The target is a (2Fe-2S) ferredoxin domain-containing protein from Cryosericum. Its site combines a helix, neighbouring strands and loops, and the binder is a nanobody, numbered sequentially rather than by an antibody scheme. All structures and binding outcomes here are computed, not measured.

Target sequence: MKSLYICMGSACHLKSAQSILDVFRRKIQEHQLEDVVELKGSFCLGMCAEAVPVKVNDTIVHGITVENASEMFDREVMPLIRGA

Starting nanobody: QVQLQESGGGLVQAGGSLRLSCAASGRPFRIDNMGWFRKAPGKEREFVAAIDLDIDHPYYADSVKGRFAFSRDNAKNTVYLQMNSLKPEDTAVYYCVAIAEELDYSGRLQLYIYWGQGTQVTVSS

Modelled complex:
Amino acid sequence: MKSLYICMGSACHLKSAQSILDVFRRKIQEHQLEDVVELKGSFCLGMCAEAVPVKVNDTIVHGITVENASEMFDREVMPLIRGA
Amino acid sequence: QVQLQESGGGLVQAGGSLRLSCAASGRPFRIDNMGWFRKAPGKEREFVAAIDLDIDHPYYADSVKGRFAFSRDNAKNTVYLQMNSLKPEDTAVYYCVAIAEELDYSGRLQLYIYWGQGTQVTVSS
């Protein structure tokens, strides 16, 4: 079971984080990954950016926004869920 | 909603120890994380330590790693921060914080950050 974290930050990204969580929850259901990965919120390392940091176990994925969340899941997040 | 109540702050000499406690109450769908931030005068609020409650996994800011230890009481929504080898630089107001999931009217999960009132920790040289 891998952990997929969406970074909440210091609250400035909460609305974006919620939208990205919704996209990721739908993607997990579509790919039947409910037994492979657990999606949750987390506190970040204090990096403040326009994009929302996401982490798969110990690997951080940068550059995720509401607009690109579906594409970034397929291209950047899914390989980390499936990897090794 | 979630309410957070801190305790355990105070005055301590450098090199000493304190244990902070935070009790969570309320009825969220679930609490994903509980932890601590701190605010020192002239500095921005910074992350200290938290625990992923789903897998019971603590994580720490680099500045406190090895000196602070996080724990929880499984029978209670209470977390503890054991602060050892305290330095004057650790002087701050320490805030308990939680990330909780709650259902809205449409059945969609929303993420909320809840903050406690803060407890003063003062480390004298």

Each round mutates the best design so far, called the parent, and is judged against it.

Round one changes aspartate 32 to glycine in CDR1, aspartate 54 to asparagine in CDR2 and valine 97 to isoleucine in CDR3. Asp32 grazes the target's Lys40 and Gly41, Asp54 forms a salt bridge with Lys40 close to the like-charged Glu38, and Val97 lies against target Phe43. With these mutations in place, the binder is predicted to bind worse. The variant has no reliable pose, so the cause cannot be traced.

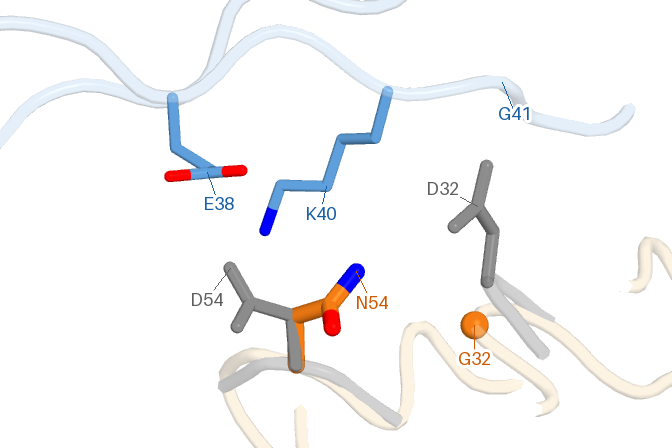
Aspartate 54 to asparagine and aspartate 32 to glycine, overlaid on the parent's pose near target Glu38, Lys40 and Gly41, with old side chains gray, new ones orange and the target blue. Only one of the repeated predictions is pictured each time, with dashes for its possible hydrogen bonds; the text follows the consensus of the predictions, so the two can differ.

Round two changes aspartate 32 to glutamate, aspartate 54 to glutamine and leucine 111 to lysine. Both aspartates border target Lys40, while Leu111 in CDR3 rests on target Met8 and Leu21 and hydrogen-bonds through its backbone to Gln18. In this variant, predicted recognition is about the same. Glu32 bonds to the target's Gly41 backbone, Gln54 touches Lys40 without a salt bridge, and Lys111 keeps leucine's contacts and adds Lys40. Gains and losses may cancel.

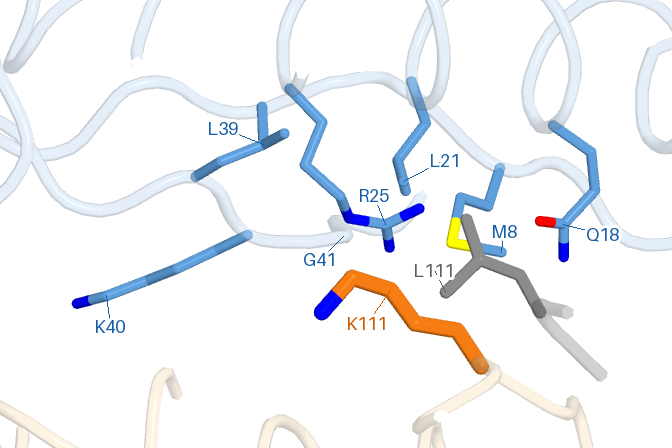
Leucine 111 to lysine, beside target Met8, Gln18, Leu21 and Lys40.

Round three changes leucine 111 to phenylalanine, again over target Met8 and Leu21. Per the model, this probably leaves recognition intact. The ring reaches on to the target's Lys40 and Gly41, but binder Tyr59 loses its hydrogen bond to target Ser42, perhaps offsetting the extra packing.

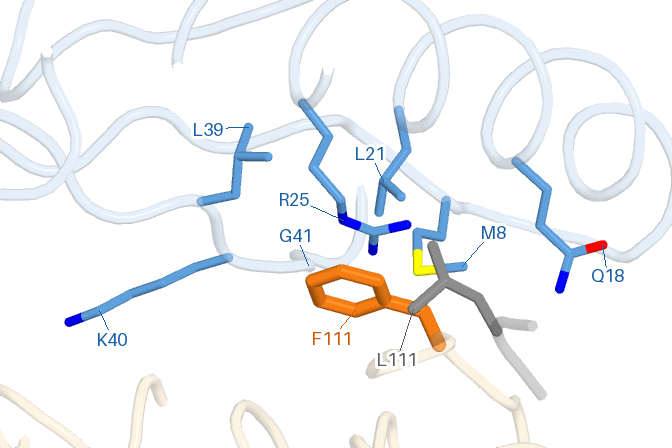
Leucine 111 to phenylalanine, among target Met8, Leu21, Lys40 and Gly41.

Round four changes isoleucine 113 to phenylalanine, at a CDR3 position touching target Met8. The binder is expected to hold the target about as firmly. Phe113 adds target Leu14, and the binder's framework Phe37 meets target Ser10. There seems to be room for a ring, but no reward.

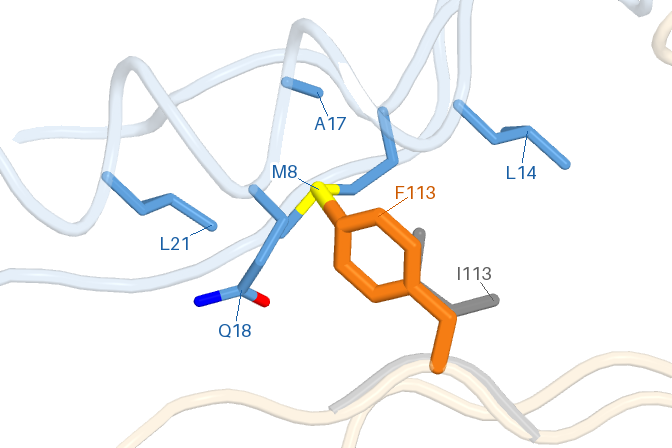
Isoleucine 113 to phenylalanine near target Met8 and Leu14, with the old binder overlaid on the new pose.

Round five changes tyrosine 112 to alanine in CDR3, where the tyrosine has no lasting target contact. With alanine in place, the modelled binder plausibly binds the same. Ala112 is also out of contact, although binder Phe37 now touches target Gly9. The tyrosine appears dispensable.

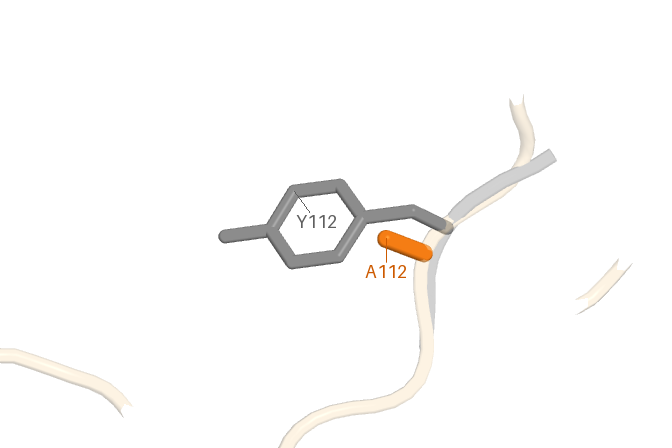
Tyrosine 112 to alanine, with no target residue close enough to draw.

Round six changes glutamate 101 to glutamine, glutamine 110 to tyrosine and leucine 111 to phenylalanine, all in CDR3. Glu101 has no stable partner, Gln110 brushes target Gln18, and Leu111 covers target Met8 and Leu21. Predicted recognition is better, and this variant becomes the parent. Gln101 hydrogen-bonds to the target's Leu39 backbone, Tyr110 leans on Gln18, and Phe111 extends to Ile6, Lys40 and Gly41. Binder Asp32 also settles against Lys40. An amide can donate a hydrogen bond where a carboxylate cannot, which may help. Phe111 alone was neutral, so the gain probably needs one or both of its companions.

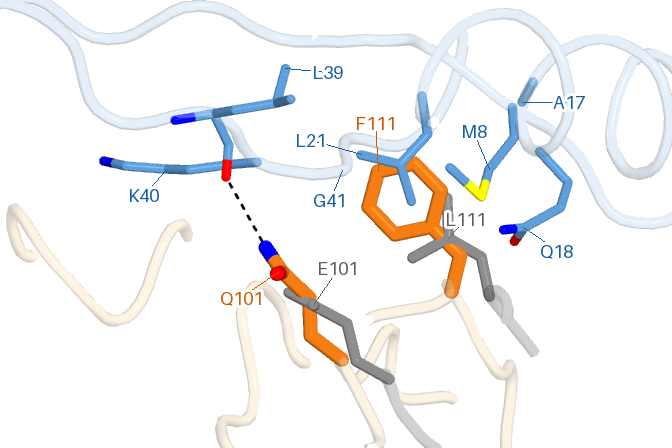
Leucine 111 to phenylalanine and glutamate 101 to glutamine, near target Met8, Leu21, Leu39 and Lys40.

Round seven changes phenylalanine 111 to valine, replacing the ring that spans the target's Ile6, Met8, Leu21, Lys40 and Gly41. Per the model, this probably impairs recognition. Valine keeps Met8, Leu21 and the backbone bond to Gln18 but loses the rest. Since the longer leucine, lysine and phenylalanine all served earlier, valine is likely too short to fill this space.

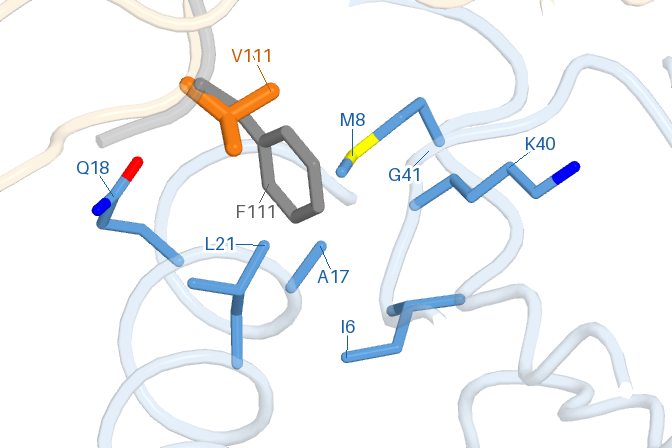
Phenylalanine 111 to valine, facing target Ile6, Met8, Leu21, Lys40 and Gly41.

Round eight changes aspartate 54 to phenylalanine, valine 97 to aspartate and isoleucine 113 to leucine. On the target, the old residues respectively pair with Lys40, touch Phe43, and contact Met8 and Leu14. The binder is predicted to hold less firmly, so the parent stays. Phe54 only skims Lys40, Asp97 sits against Phe43, and Leu113 adds Ser10. Placing a charge against a nonpolar ring is a plausible cost, as is the lost salt bridge, but neither is isolated.

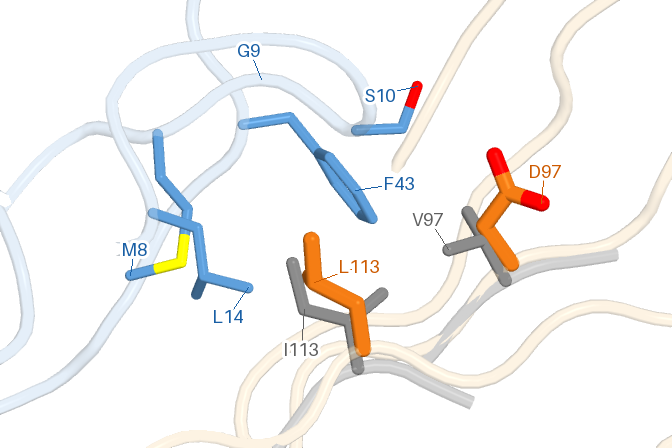
Isoleucine 113 to leucine and valine 97 to aspartate, near target Met8, Ser10, Leu14 and Phe43.

Round nine changes asparagine 33 to histidine, aspartate 52 to asparagine and leucine 109 to tyrosine. Asn33 in CDR1 bonds to the target's Gly41 backbone and touches Phe43. Asp52 in CDR2 hydrogen-bonds to target Tyr5 and pairs with Lys40, while Leu109 in CDR3 grazes the target helix. With these in place, predicted binding is far worse. No dependable pose emerges, so disruption of the polar contacts at binder positions 33 and 52 is only a suspicion.

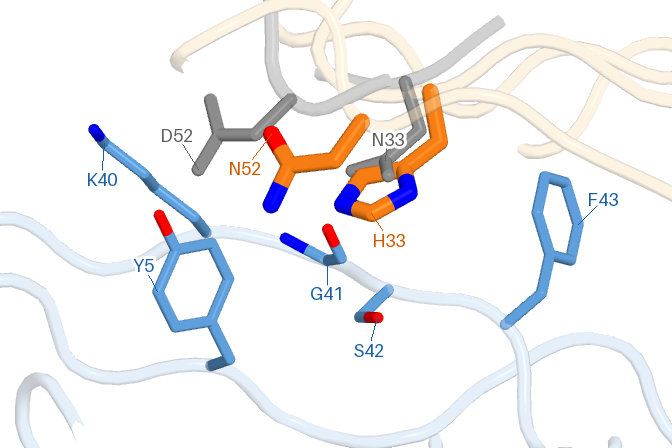
Asparagine 33 to histidine and aspartate 52 to asparagine, near target Tyr5, Lys40, Gly41 and Phe43.

Round ten changes asparagine 33 to glutamate, beside target Gly41 and Phe43. In this variant, predicted recognition is far better, and it becomes the parent. Glu33 hydrogen-bonds to the target's Ser42 and Phe43 backbone and packs on both residues. Binder Tyr59 moves its backbone bond from target Phe43 to Cys44, framework Phe47 gains target Gly46, and binder Ala50 leaves Phe43. The longer side chain probably brings its carboxylate within reach of hydroxyl and amide donors, reseating the binder on this loop.

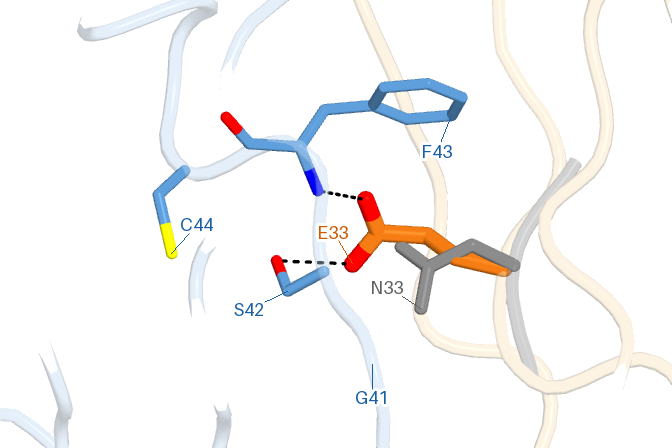
Asparagine 33 to glutamate, against target Gly41, Ser42, Phe43 and Cys44.

Round eleven changes aspartate 56 to glycine in CDR2 and tyrosine 112 to alanine, neither residue being in steady contact with the target. Per the model, the pair probably enhances recognition, and both are carried forward. The new residues are out of contact too, leaving the gain unexplained. Ala112 was neutral in an earlier parent, which hints at Gly56 without establishing it.

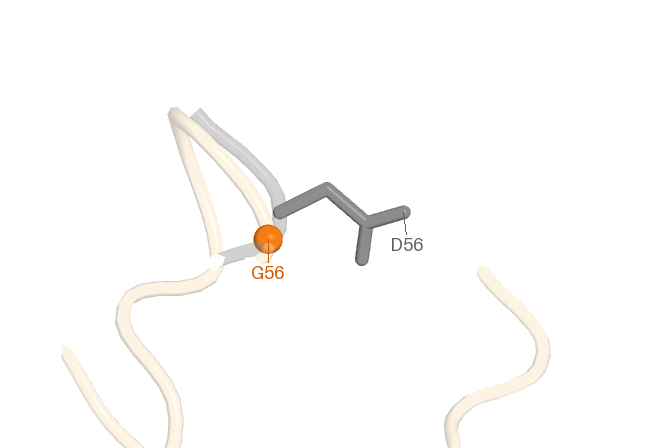
Aspartate 56 to glycine, with no target residue in drawing range.

Round twelve changes methionine 34 to valine, at a CDR1 position without a regular target partner. The binder is expected to hold about as firmly, and the parent stays. Val34 merely brushes target Phe43, apparently too lightly to matter.

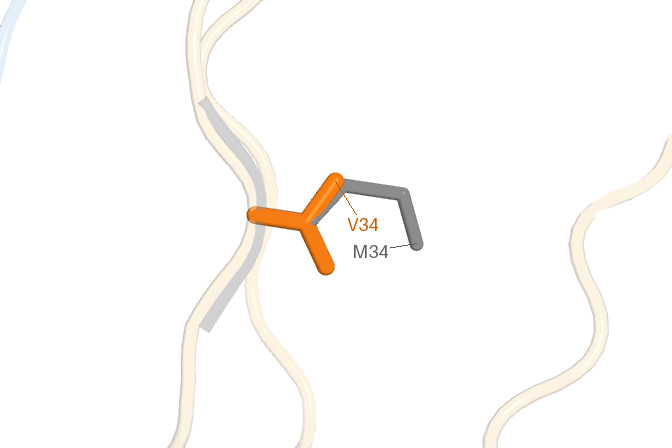
Methionine 34 to valine, with no target residue near enough to show.

Round thirteen changes methionine 34 to valine, isoleucine 55 to threonine and histidine 57 to serine. Only Ile55, in CDR2, reaches the target, skimming Ser3, Tyr5 and Lys40. With these in place, the modelled binder plausibly binds the same. Thr55 still grazes Ser3 and Lys40 and the others stay clear, suggesting a tolerant rim.

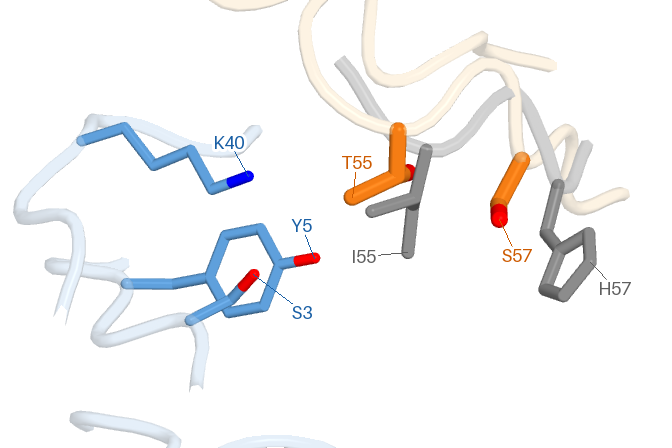
Isoleucine 55 to threonine and histidine 57 to serine, near target Ser3, Tyr5 and Lys40.

Round fourteen changes phenylalanine 29 to arginine in CDR1, where the ring has no lasting target contact. Predicted recognition is essentially unchanged. Arg29 finds no partner either, which probably explains the indifference.

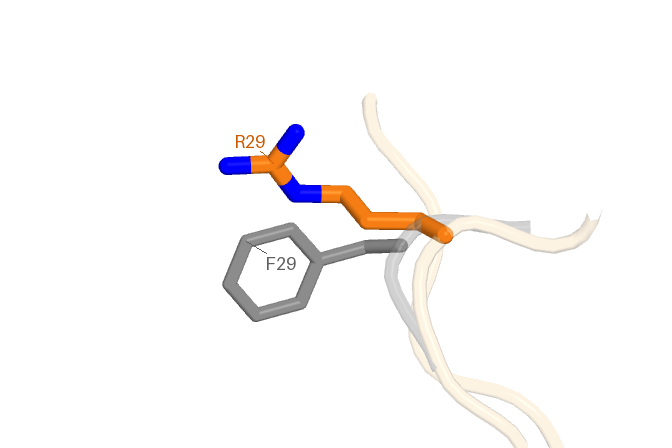
Phenylalanine 29 to arginine, with no target residue close enough to draw.

Round fifteen changes leucine 53 to tryptophan in CDR2, another position off the interface. Per the model, this probably leaves recognition intact. Trp53 makes no steady contact, but binder Asp54 loses target Lys40 and approaches Glu38. As in round two, that salt bridge appears expendable.

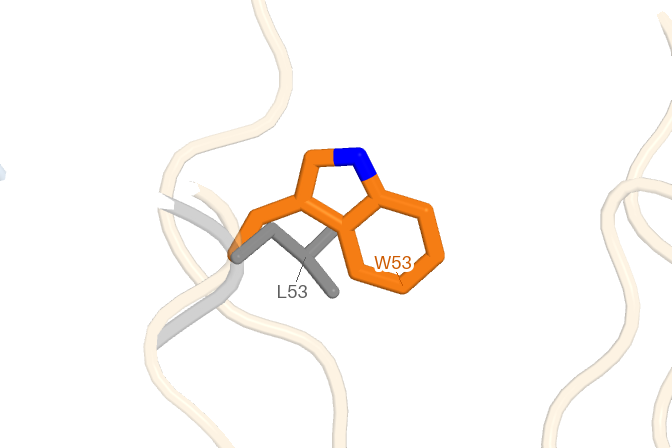
Leucine 53 to tryptophan, with no target residue in drawing range.

Round sixteen changes isoleucine 55 to leucine, glutamine 101 to asparagine and leucine 109 to proline. Ile55 skims the target's strands, Gln101 bonds to its Leu39 backbone, and Leu109 now rests on its Arg25. The binder is predicted to hold less firmly. Leu55 and Pro109 keep similar contacts, but Asn101 loses the hydrogen bond, and binder Asp54 nears target Glu38. The shorter amide may fall short, though proline could also strain CDR3.

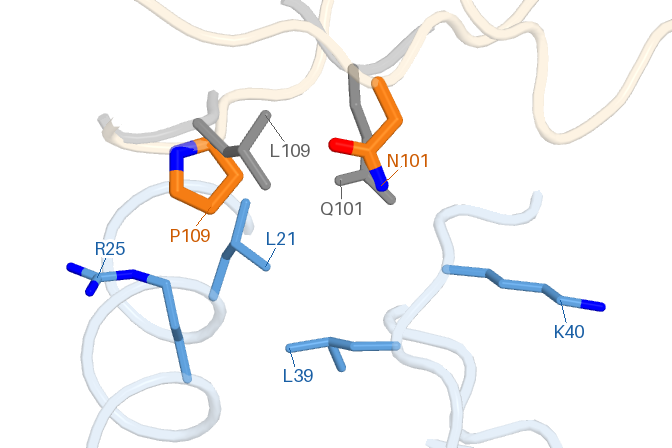
Leucine 109 to proline and glutamine 101 to asparagine, near target Arg25 and Leu39.

Round seventeen changes glutamate 33 to leucine, aspartate 52 to glutamate and isoleucine 113 to leucine. Glu33 bonds to target Ser42 and Phe43, Asp52 holds Tyr5 and Lys40, and Ile113 touches Met8, Ala11 and Leu14. With these in place, predicted binding is far worse. Leu33 retains packing but no hydrogen bonds, Glu52 trades its bonds with Tyr5 and Lys40 for one with Ser42, and Leu113 shifts to Phe43. Binder Tyr59 also slips from target Cys44 back to Phe43. Dismantling the polar network is the likely cost, though no single mutation can be blamed.

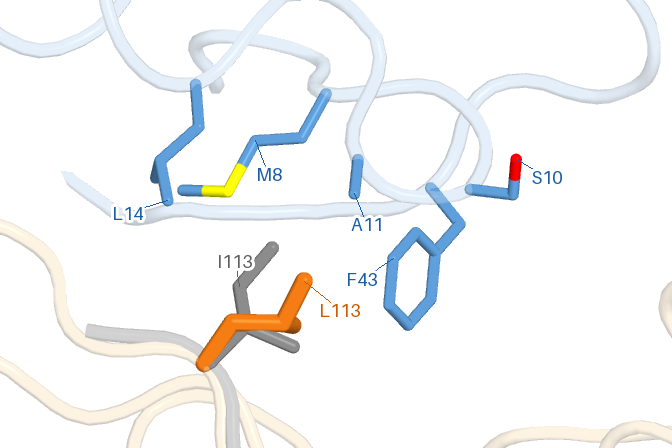
Isoleucine 113 to leucine, among target Met8, Ala11, Leu14 and Phe43.

The best design is the parent from round eleven, carrying Glu33, Gly56, Gln101, Tyr110, Phe111 and Ala112. Its modelled interface is confident, and it is predicted to bind far better than the start.

Final nanobody: QVQLQESGGGLVQAGGSLRLSCAASGRPFRIDEMGWFRKAPGKEREFVAAIDLDIGHPYYADSVKGRFAFSRDNAKNTVYLQMNSLKPEDTAVYYCVAIAQELDYSGRLYFAIYWGQGTQVTVSS

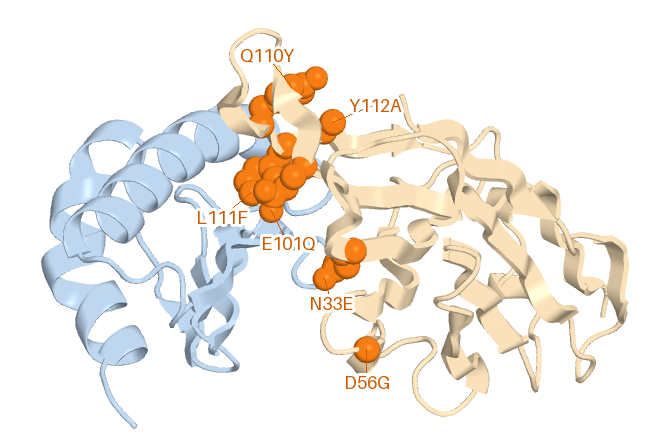
The final complex, with the target pale blue, the binder pale orange and side chains that differ from the start as orange spheres.

Against this target, the predictions favor polar side chains of the right reach along the stretch from Leu39 to Cys44. The clearest case is glutamate at binder position 33, bonding to target Ser42 and the Phe43 backbone. Binder Asp52 engages target Tyr5 and Lys40, Tyr59 meets Ser42 and Cys44, and Gln101 reaches the Leu39 backbone. At the edges, binder Arg30 and Arg108 pair with target Glu38 and Asp22, although neither was varied.

The predictions also favor nonpolar cover for target Phe43, from binder Phe37, Phe47, Val97 and Ile99, and for target Met8, from a large residue at 111 and isoleucine or phenylalanine at 113. Binder positions 29, 34, 53, 55, 57 and 112 tolerate the changes tried. Valine at 111 is best avoided. So, on the weaker evidence of combined mutations, are histidine or leucine at 33, replacement of Asp52, a charge at 97, a shorter amide at 101 and proline at 109.